Engineer: The target is a VOC family protein from Alphaproteobacteria, possibly a single domain of it. Its site spans several strands and neighbouring loops.

Target sequence: MPSPFVWFDNIGTKRNETTDFLGKTFGWSANDIGPMTFLTDEGELPFAATCDSMEGVSGWVPYIEVEDLELAVANAVTNGAKVIAENLIGPAGTATFMQDPGDAPLALWKRGEMAKP

Starting nanobody: QVQLQESGGGLVQPGGSLRLSCAASGFTSSNIYDSWVRQAPGEGREWVSSINYDGSKIYYADSVKGRFTIARDNVKNTLYLLMDSLKSDDTAVYYCARFAAFTPDPGEAYWGQGTQVTVSS

Co-folded model of the target and the binder:
Amino acid sequence: MPSPFVWFDNIGTKRNETTDFLGKTFGWSANDIGPMTFLTDEGELPFAATCDSMEGVSGWVPYIEVEDLELAVANAVTNGAKVIAENLIGPAGTATFMQDPGDAPLALWKRGEMAKP
Amino acid sequence: QVQLQESGGGLVQPGGSLRLSCAASGFTSSNIYDSWVRQAPGEGREWVSSINYDGSKIYYADSVKGRFTIARDNVKNTLYLLMDSLKSDDTAVYYCARFAAFTPDPGEAYWGQGTQVTVSS
Repeated sequence: MPSPFVWFDNIGTKRNETTDFLGKTFGWSANDIGPMTFLTDEGELPFAATCDSMEGVSGWVPYIEVEDLELAVANAVTNGAKVIAENLIGPAGTATFMQDPGDAPLALWKRGEMAKP
Repeated sequence: QVQLQESGGGLVQPGGSLRLSCAASGFTSSNIYDSWVRQAPGEGREWVSSINYDGSKIYYADSVKGRFTIARDNVKNTLYLLMDSLKSDDTAVYYCARFAAFTPDPGEAYWGQGTQVTVSS
């Protein structure tokens, strides 16, 4: 069964140490482009990035794809989530970062036209 | 729609200077980084420098720190790379590219067509 998680960021203050650890431990390829380093596991496309700090967020952050970002964010807030950063637009779609009621970070993401299979 | 177009490349002697420009239209937001990436003959692409939209975060590759300066002019929608103290290793095609942090990126960010920089005595 496919995972509900479609992408991951690793966010922290020691990005180079994390990236080096992941490469040595799992053999993932790293493509550094400054603000982030894209991670690829034997596949054609990256599945994750290591990123510099985002205020209030640390560690692995999974992305969950949603069909309607505004509605999904509203529902998450109703269920106790706290929004950290809204409407982060990228080439593949738009993300909103939040913490769940247990203080764990996640992102909700709506796929854009460029990312469609 | 994002569109990127480089200019300003050319032939220069070692120790010389050159200014690259990139017309960079399209959407902008706080997580967008406009970048310079270069490719030397027979080599893979090498990231050079990045700047976010408001200029509050700037990154340089170690190989260019102290010699290159990235800047942007948001009125003209133009990204610059000021290259000083050029060396023969700086010979490459220079691309501008746009990447987004904190969102999935398939590794195929928006790219320009490239401009040739040749450092030769």

Analyst: All structures and outcomes here are computed predictions, unconfirmed by measurement. Numbering runs sequentially along each chain, without an antibody scheme. Swapped residues are always the binder's, and their contact partners the target's.

Engineer: In CDR1, Tyr33 rests on target Pro35. In CDR3, Thr103 touches Gly90 and hydrogen-bonds through its backbone to Tyr63. Is the variant with Tyr33Ile and Thr103Trp expected to keep, gain or lose binding?

Analyst: It is likely to lose a great deal. No reliable pose emerges, perhaps because tryptophan is too bulky here.

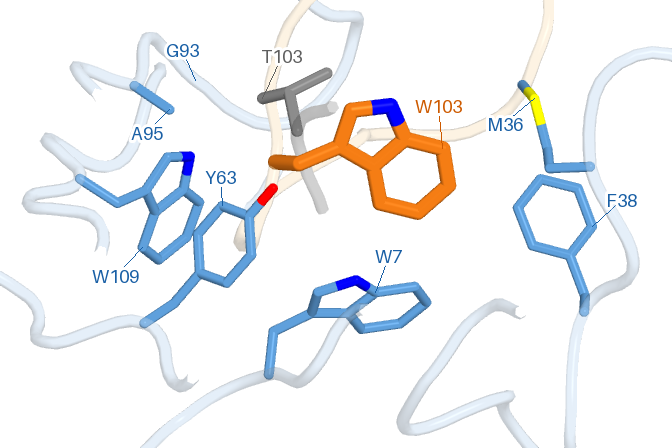
Thr103Trp overlaid on the earlier pose near Trp7 and Tyr63, with the old side chain gray, the new orange and target residues blue. Dashes in these pictures mark polar contacts in a single prediction; only those that persist from model to model count as bonds in the text.

Engineer: Phe27 touches target Ile89, while Phe102 sits among Ile11, Cys51, Met54 and Phe97. Characterise the outcome of Phe27Leu with Phe102Arg.

Analyst: Severely impaired binding is predicted, with no dependable pose. That hydrophobic pocket probably resists arginine's charge.

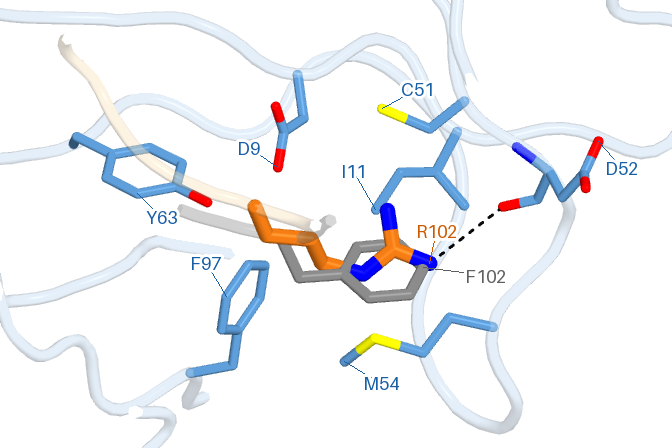
Phe102Arg near target Ile11, Met54 and Phe97.

Engineer: Thr103 meets target Tyr63 and Gly90, and Asp105 meets Phe38 and Pro91. Does Thr103Ser with Asp105Gly leave modelled binding intact?

Analyst: No, predicted binding falls sharply and placement is uncertain. Trimming both side chains may loosen CDR3.

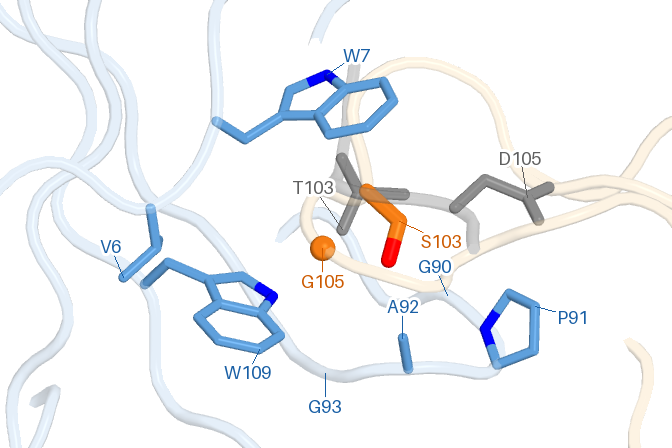
Thr103Ser and Asp105Gly near target Trp7 and Pro91.

Engineer: Ser29 grazes target Ile89. Would Ser29Phe, with Thr103Ser at the Tyr63 contact, be expected to bind less well than the running best?

Analyst: Yes, much weaker binding is predicted. Phe29 reaches Ile89 and Met114, but Ser103 loses the Tyr63 hydrogen bond, which may outweigh the added packing.

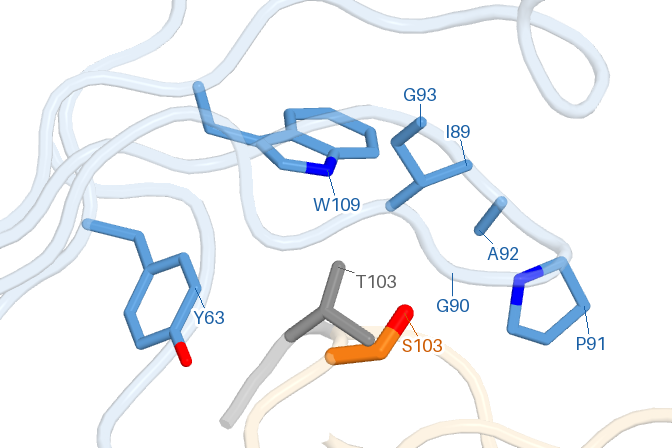
Thr103Ser near target Tyr63 and Gly90.

Engineer: Tyr33Ile with Thr103Gly alters the residues on target Pro35 and on Tyr63 and Gly90. Is binding expected to hold, rise or fall?

Analyst: It is likely to rise, and both swaps enter the running best. Binder Ile33 keeps Pro35, while the Gly103 backbone hydrogen-bonds to Trp7, Asp9 and Tyr63. Lacking a side chain probably lets the loop settle against the strands. Glycine clearly beats tryptophan alongside the same Tyr33Ile, though the gain over the start belongs to the pair.

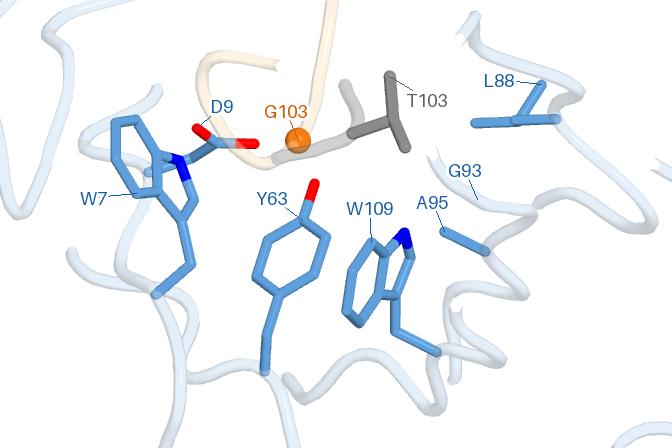
Thr103Gly near target Trp7, Asp9 and Tyr63.

Engineer: Gly103 makes those bonds, and Ser50 in CDR2 bonds to the backbone of target Ile33. Characterise Ser50Trp with Gly103Ile.

Analyst: Modelled binding is greatly impaired, with no trustworthy pose. Either larger residue could crowd a close polar contact.

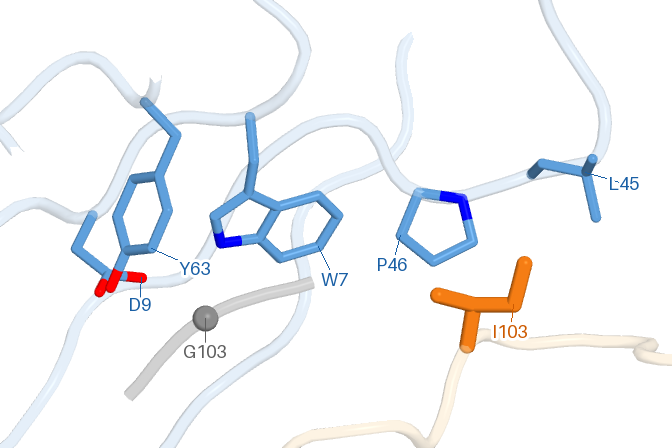
Gly103Ile overlaid on the earlier pose near target Trp7, Asp9 and Tyr63.

Engineer: Phe102 occupies the pocket by target Met54. Tyr110 lies on Pro91 and Ala92, bonding to the Pro91 backbone. Does Phe102Tyr with Tyr110Phe preserve computed binding?

Analyst: Yes, and predicted binding improves, so both carry forward. Tyr102 keeps the pocket contacts and adds hydrogen bonds to the Asp52 and Ser53 backbones. Phe110 retains its packing without the bond. A hydroxyl seems more useful at the pocket's polar edge, although neither swap is isolated.

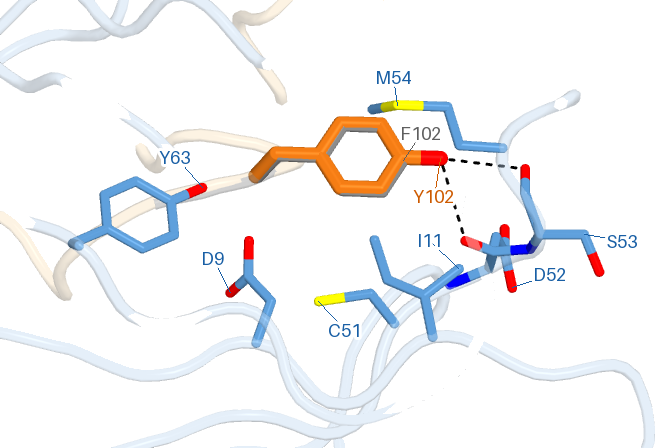
Phe102Tyr near target Asp52, Ser53 and Met54.

Engineer: Asn31 touches target Leu88 and Ile89, and Phe99 touches target Ile33 and Phe38. Would Asn31Ile with Phe99His be expected to weaken binding?

Analyst: Yes, a large loss is predicted. The pose shifts, Ile31 keeps only Leu88, and His99 moves to Gly90 and Pro91. The more polar histidine may suit phenylalanine's hydrophobic patch poorly.

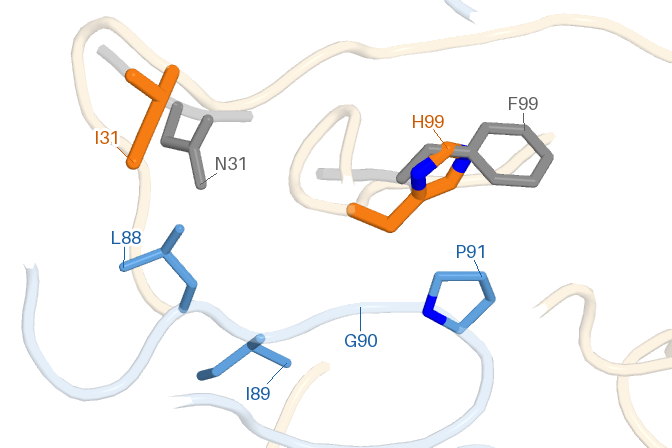
Phe99His and Asn31Ile near target Leu88 to Pro91, with the old binder overlaid on the new pose.

Engineer: Tyr102 bonds to target Asp52 and Ser53, while Asp105 lies against Trp7, Phe38 and Pro46. Is the variant with Tyr102Phe and Asp105Gly expected to keep, gain or lose binding?

Analyst: It is likely to lose heavily. Phe102 stays in the pocket without those bonds, and Gly105 only skims Trp7 and Phe38. Both losses plausibly contribute.

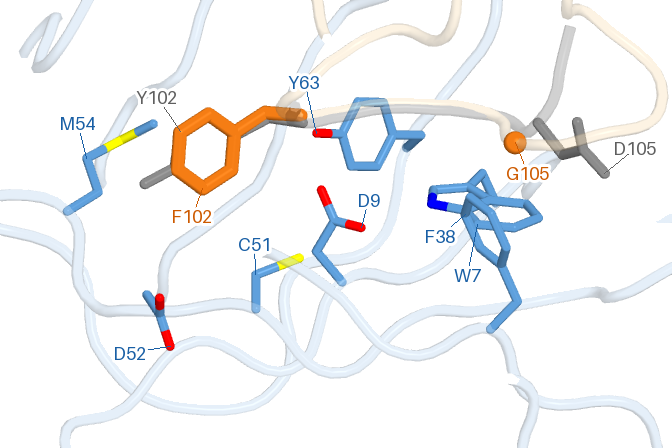
Tyr102Phe and Asp105Gly near target Trp7, Phe38 and Asp52.

Engineer: Ser29 now bonds to the target's Ile89 backbone, and binder Ile33 contacts Pro35 and Met36. Characterise Ser29Lys with Ile33Val.

Analyst: Impaired binding is predicted. Lys29 touches Ile89 and Pro117 and bonds to the Ala115 backbone instead, while Val33 loses Met36. A flexible lysine may not repay those losses.

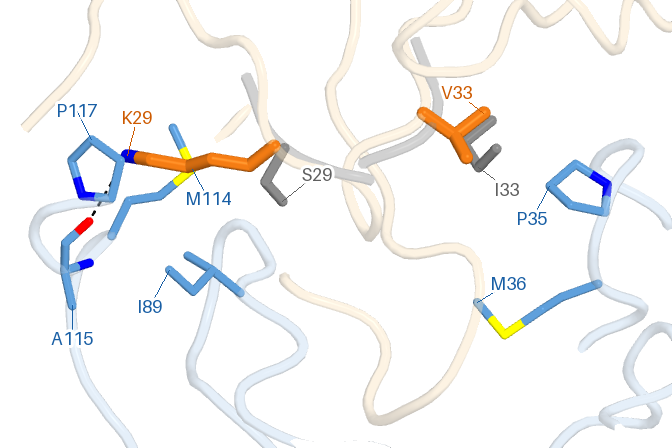
Ser29Lys and Ile33Val near target Met36, Ile89 and Ala115.

Engineer: Arg98 rests on target Pro91, and Gly103 bonds to Trp7, Asp9 and Tyr63. Does Arg98Tyr with Gly103Leu leave predicted binding intact?

Analyst: No, computed binding drops steeply. Tyr98 keeps Pro91, but Leu103 lies against Ile89, Gly90, Thr94 and Ala95, retaining only the Tyr63 bond. Its side chain probably displaces the backbone from Trp7 and Asp9.

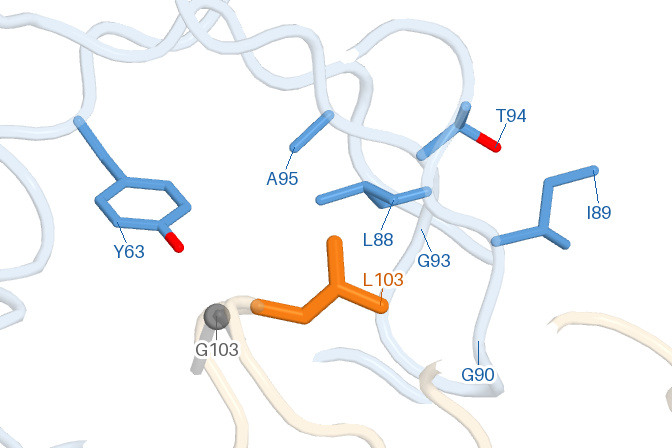
Gly103Leu near target Tyr63, Thr94 and Ala95.

Engineer: Ser29 bonds to target Ile89, and Asn31 touches it and Leu88. Is the variant with Ser29Phe and Asn31Tyr predicted to bind less well?

Analyst: Yes, far weaker binding is expected. Phe29 trades its bond for packing along Ile89 to Pro91, while Tyr31 touches Leu88 and pairs backbones with Ile89. These contacts do not readily explain so large a drop.

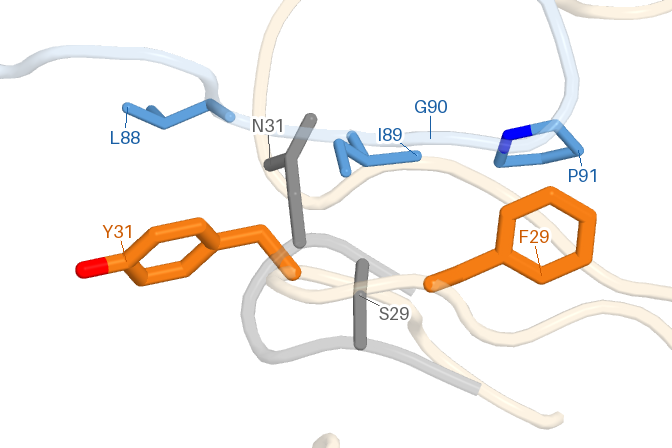
Asn31Tyr and Ser29Phe near target Leu88 to Pro91.

Engineer: Take Asn31Tyr at that same site with Phe110Tyr, whose ring covers target Pro91 and Ala92. Is binding expected to hold, rise or fall?

Analyst: It is likely to fall substantially. Tyr110 regains the Pro91 backbone bond but loses Ala92, and Tyr31 loses Ile89. Fit along this loop may matter more than an extra bond.

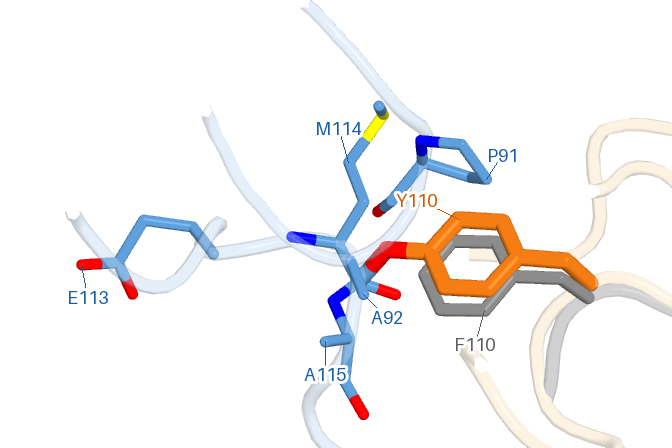
Phe110Tyr near target Pro91 and Ala92.

Engineer: Ser50 bonds to target Ile33, and Pro104 nestles among Trp7, Tyr63 and Trp109. Characterise Ser50Trp with Pro104Val.

Analyst: Badly impaired binding is expected, with no convincing pose. Tryptophan may clash, or the loop may need proline's rigid ring against those aromatics.

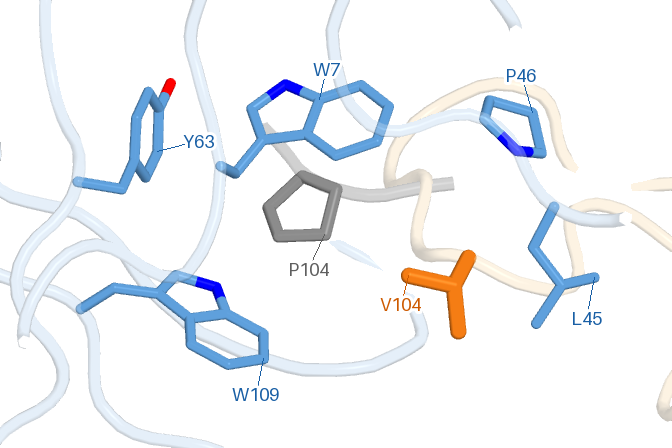
Pro104Val overlaid on the earlier pose near target Trp7, Tyr63 and Trp109.

Engineer: Tyr59 in CDR2 covers target Gly34 and Pro35 and bonds to Asp52. Ala100 only brushes Met36, Gly90 and Pro91. Does Tyr59Ser with Ala100Gln preserve modelled binding?

Analyst: No, predicted binding declines. Gln100 lies along Gly90 to Ala92 and bonds to the Ala92 backbone, but Ser59 scarcely reaches Pro35. Binder Trp47 and Ser50 also lose their bonds to target Ile33, suggesting that this flank loosens.

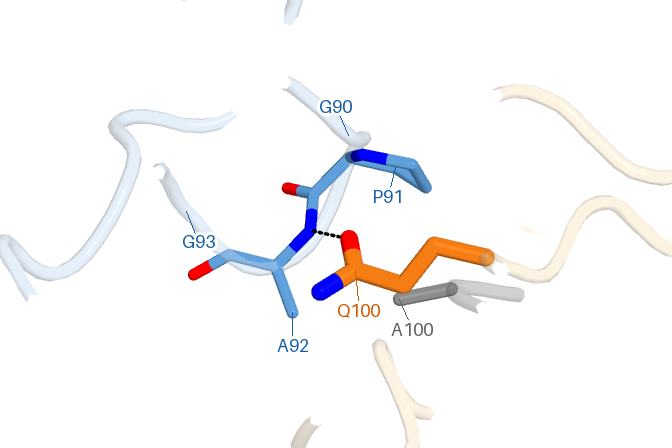
Ala100Gln near target Gly90 to Gly93.

Engineer: Tyr59 and Tyr102 both bond to target Asp52. Would Tyr59Arg with Tyr102Phe be expected to bind less well than the running best?

Analyst: Yes, much weaker binding is predicted. Arg59 gains an Asp52 salt bridge and a Gly34 backbone bond but approaches target Arg15. Charge repulsion and the missing hydroxyl bonds at 102 could both hurt.

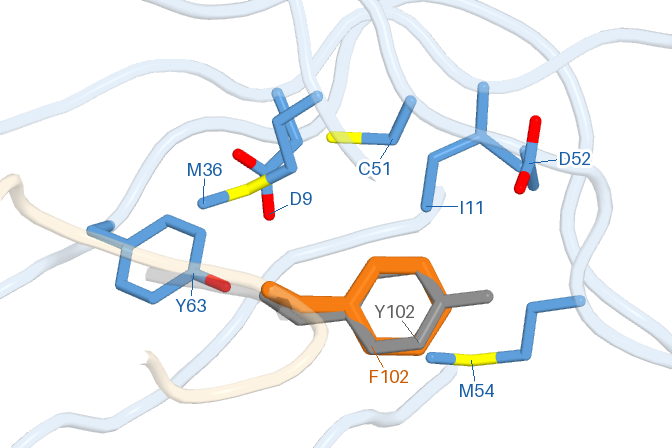
Tyr102Phe near target Cys51, Asp52 and Met54.

Engineer: Binder Ile33 touches Pro35 and Met36, and Ser50 bonds to target Ile33. Is the variant with Ile33Tyr and Ser50Val expected to keep, gain or lose binding?

Analyst: A large loss is likely. Both new residues touch Pro35, but Tyr33 misses Met36, and neither Val50 nor binder Trp47 bonds to target Ile33. Nonpolar contact apparently cannot replace those bonds.

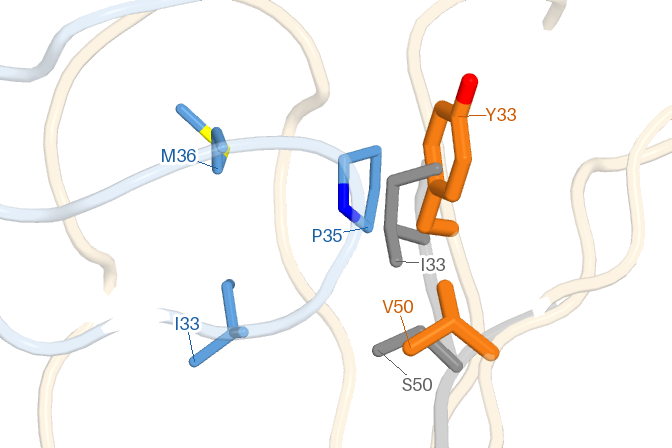
Ile33Tyr and Ser50Val near target Ile33, Pro35 and Met36.

Engineer: Does Ile33Tyr at that same patch leave predicted binding intact when paired with Phe110Ile, at the contact with target Pro91 and Ala92?

Analyst: No, modelled binding weakens. Tyr33 again misses Met36, and Ile110 hardly reaches Pro91. Thinner packing is the probable cause.

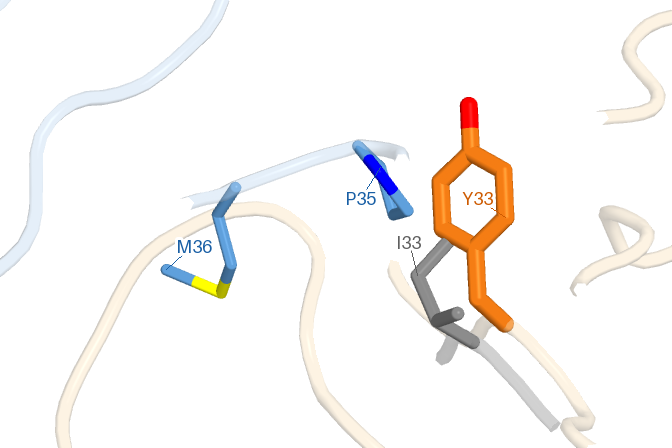
Ile33Tyr near target Pro35 and Met36.

Engineer: Asn31 meets target Leu88 and Ile89, and Asp105 meets Trp7, Phe38 and Pro46. Would Asn31Tyr with Asp105His be expected to weaken binding?

Analyst: Yes, a steep loss is predicted. His105 keeps those partners, but Tyr31 loses Ile89 and binder Tyr59 loses its Asp52 bond. That may explain only part of the drop.

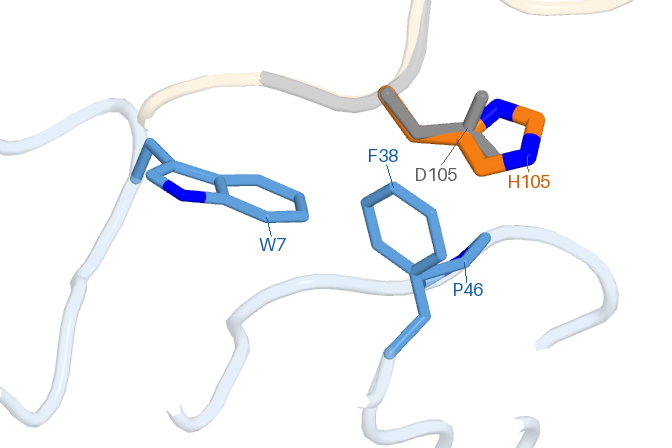
Asp105His near target Trp7, Phe38 and Pro46.

Engineer: Which design comes out best overall?

Analyst: The one carrying Tyr33Ile, Phe102Tyr, Thr103Gly and Tyr110Phe. It is predicted to bind far better than the start, with a confidently modelled interface.

Final sequence: QVQLQESGGGLVQPGGSLRLSCAASGFTSSNIIDSWVRQAPGEGREWVSSINYDGSKIYYADSVKGRFTIARDNVKNTLYLLMDSLKSDDTAVYYCARFAAYGPDPGEAFWGQGTQVTVSS

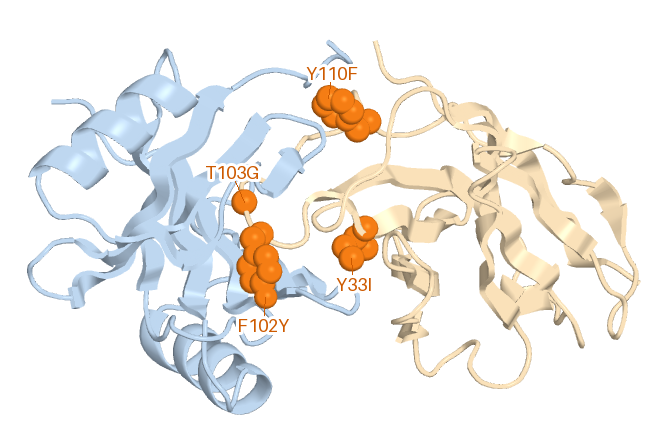
The final complex, with the target pale blue, the binder pale orange and side chains that differ from the start as orange spheres.

Engineer: What does this target want from a binder?

Analyst: The swaps come in pairs, so individual preferences are inferences. The predictions favor a CDR3 with tyrosine at 102, filling a hydrophobic pocket while bonding to its edge, and glycine at 103, bringing the backbone to target Trp7, Asp9 and Tyr63. They favor keeping binder Phe99, Pro104 and Asp105 against the target's aromatics, and phenylalanine at 110 over target Pro91.

Around that core, they favor small hydrogen-bonding serines at binder 29 and 50, asparagine at 31, isoleucine at 33, and the aromatic Trp47 and Tyr59. They disfavor side chains at 103, charge at 102, glycine at 105, and added bulk at 29, 31 or 50, even where it creates new contacts.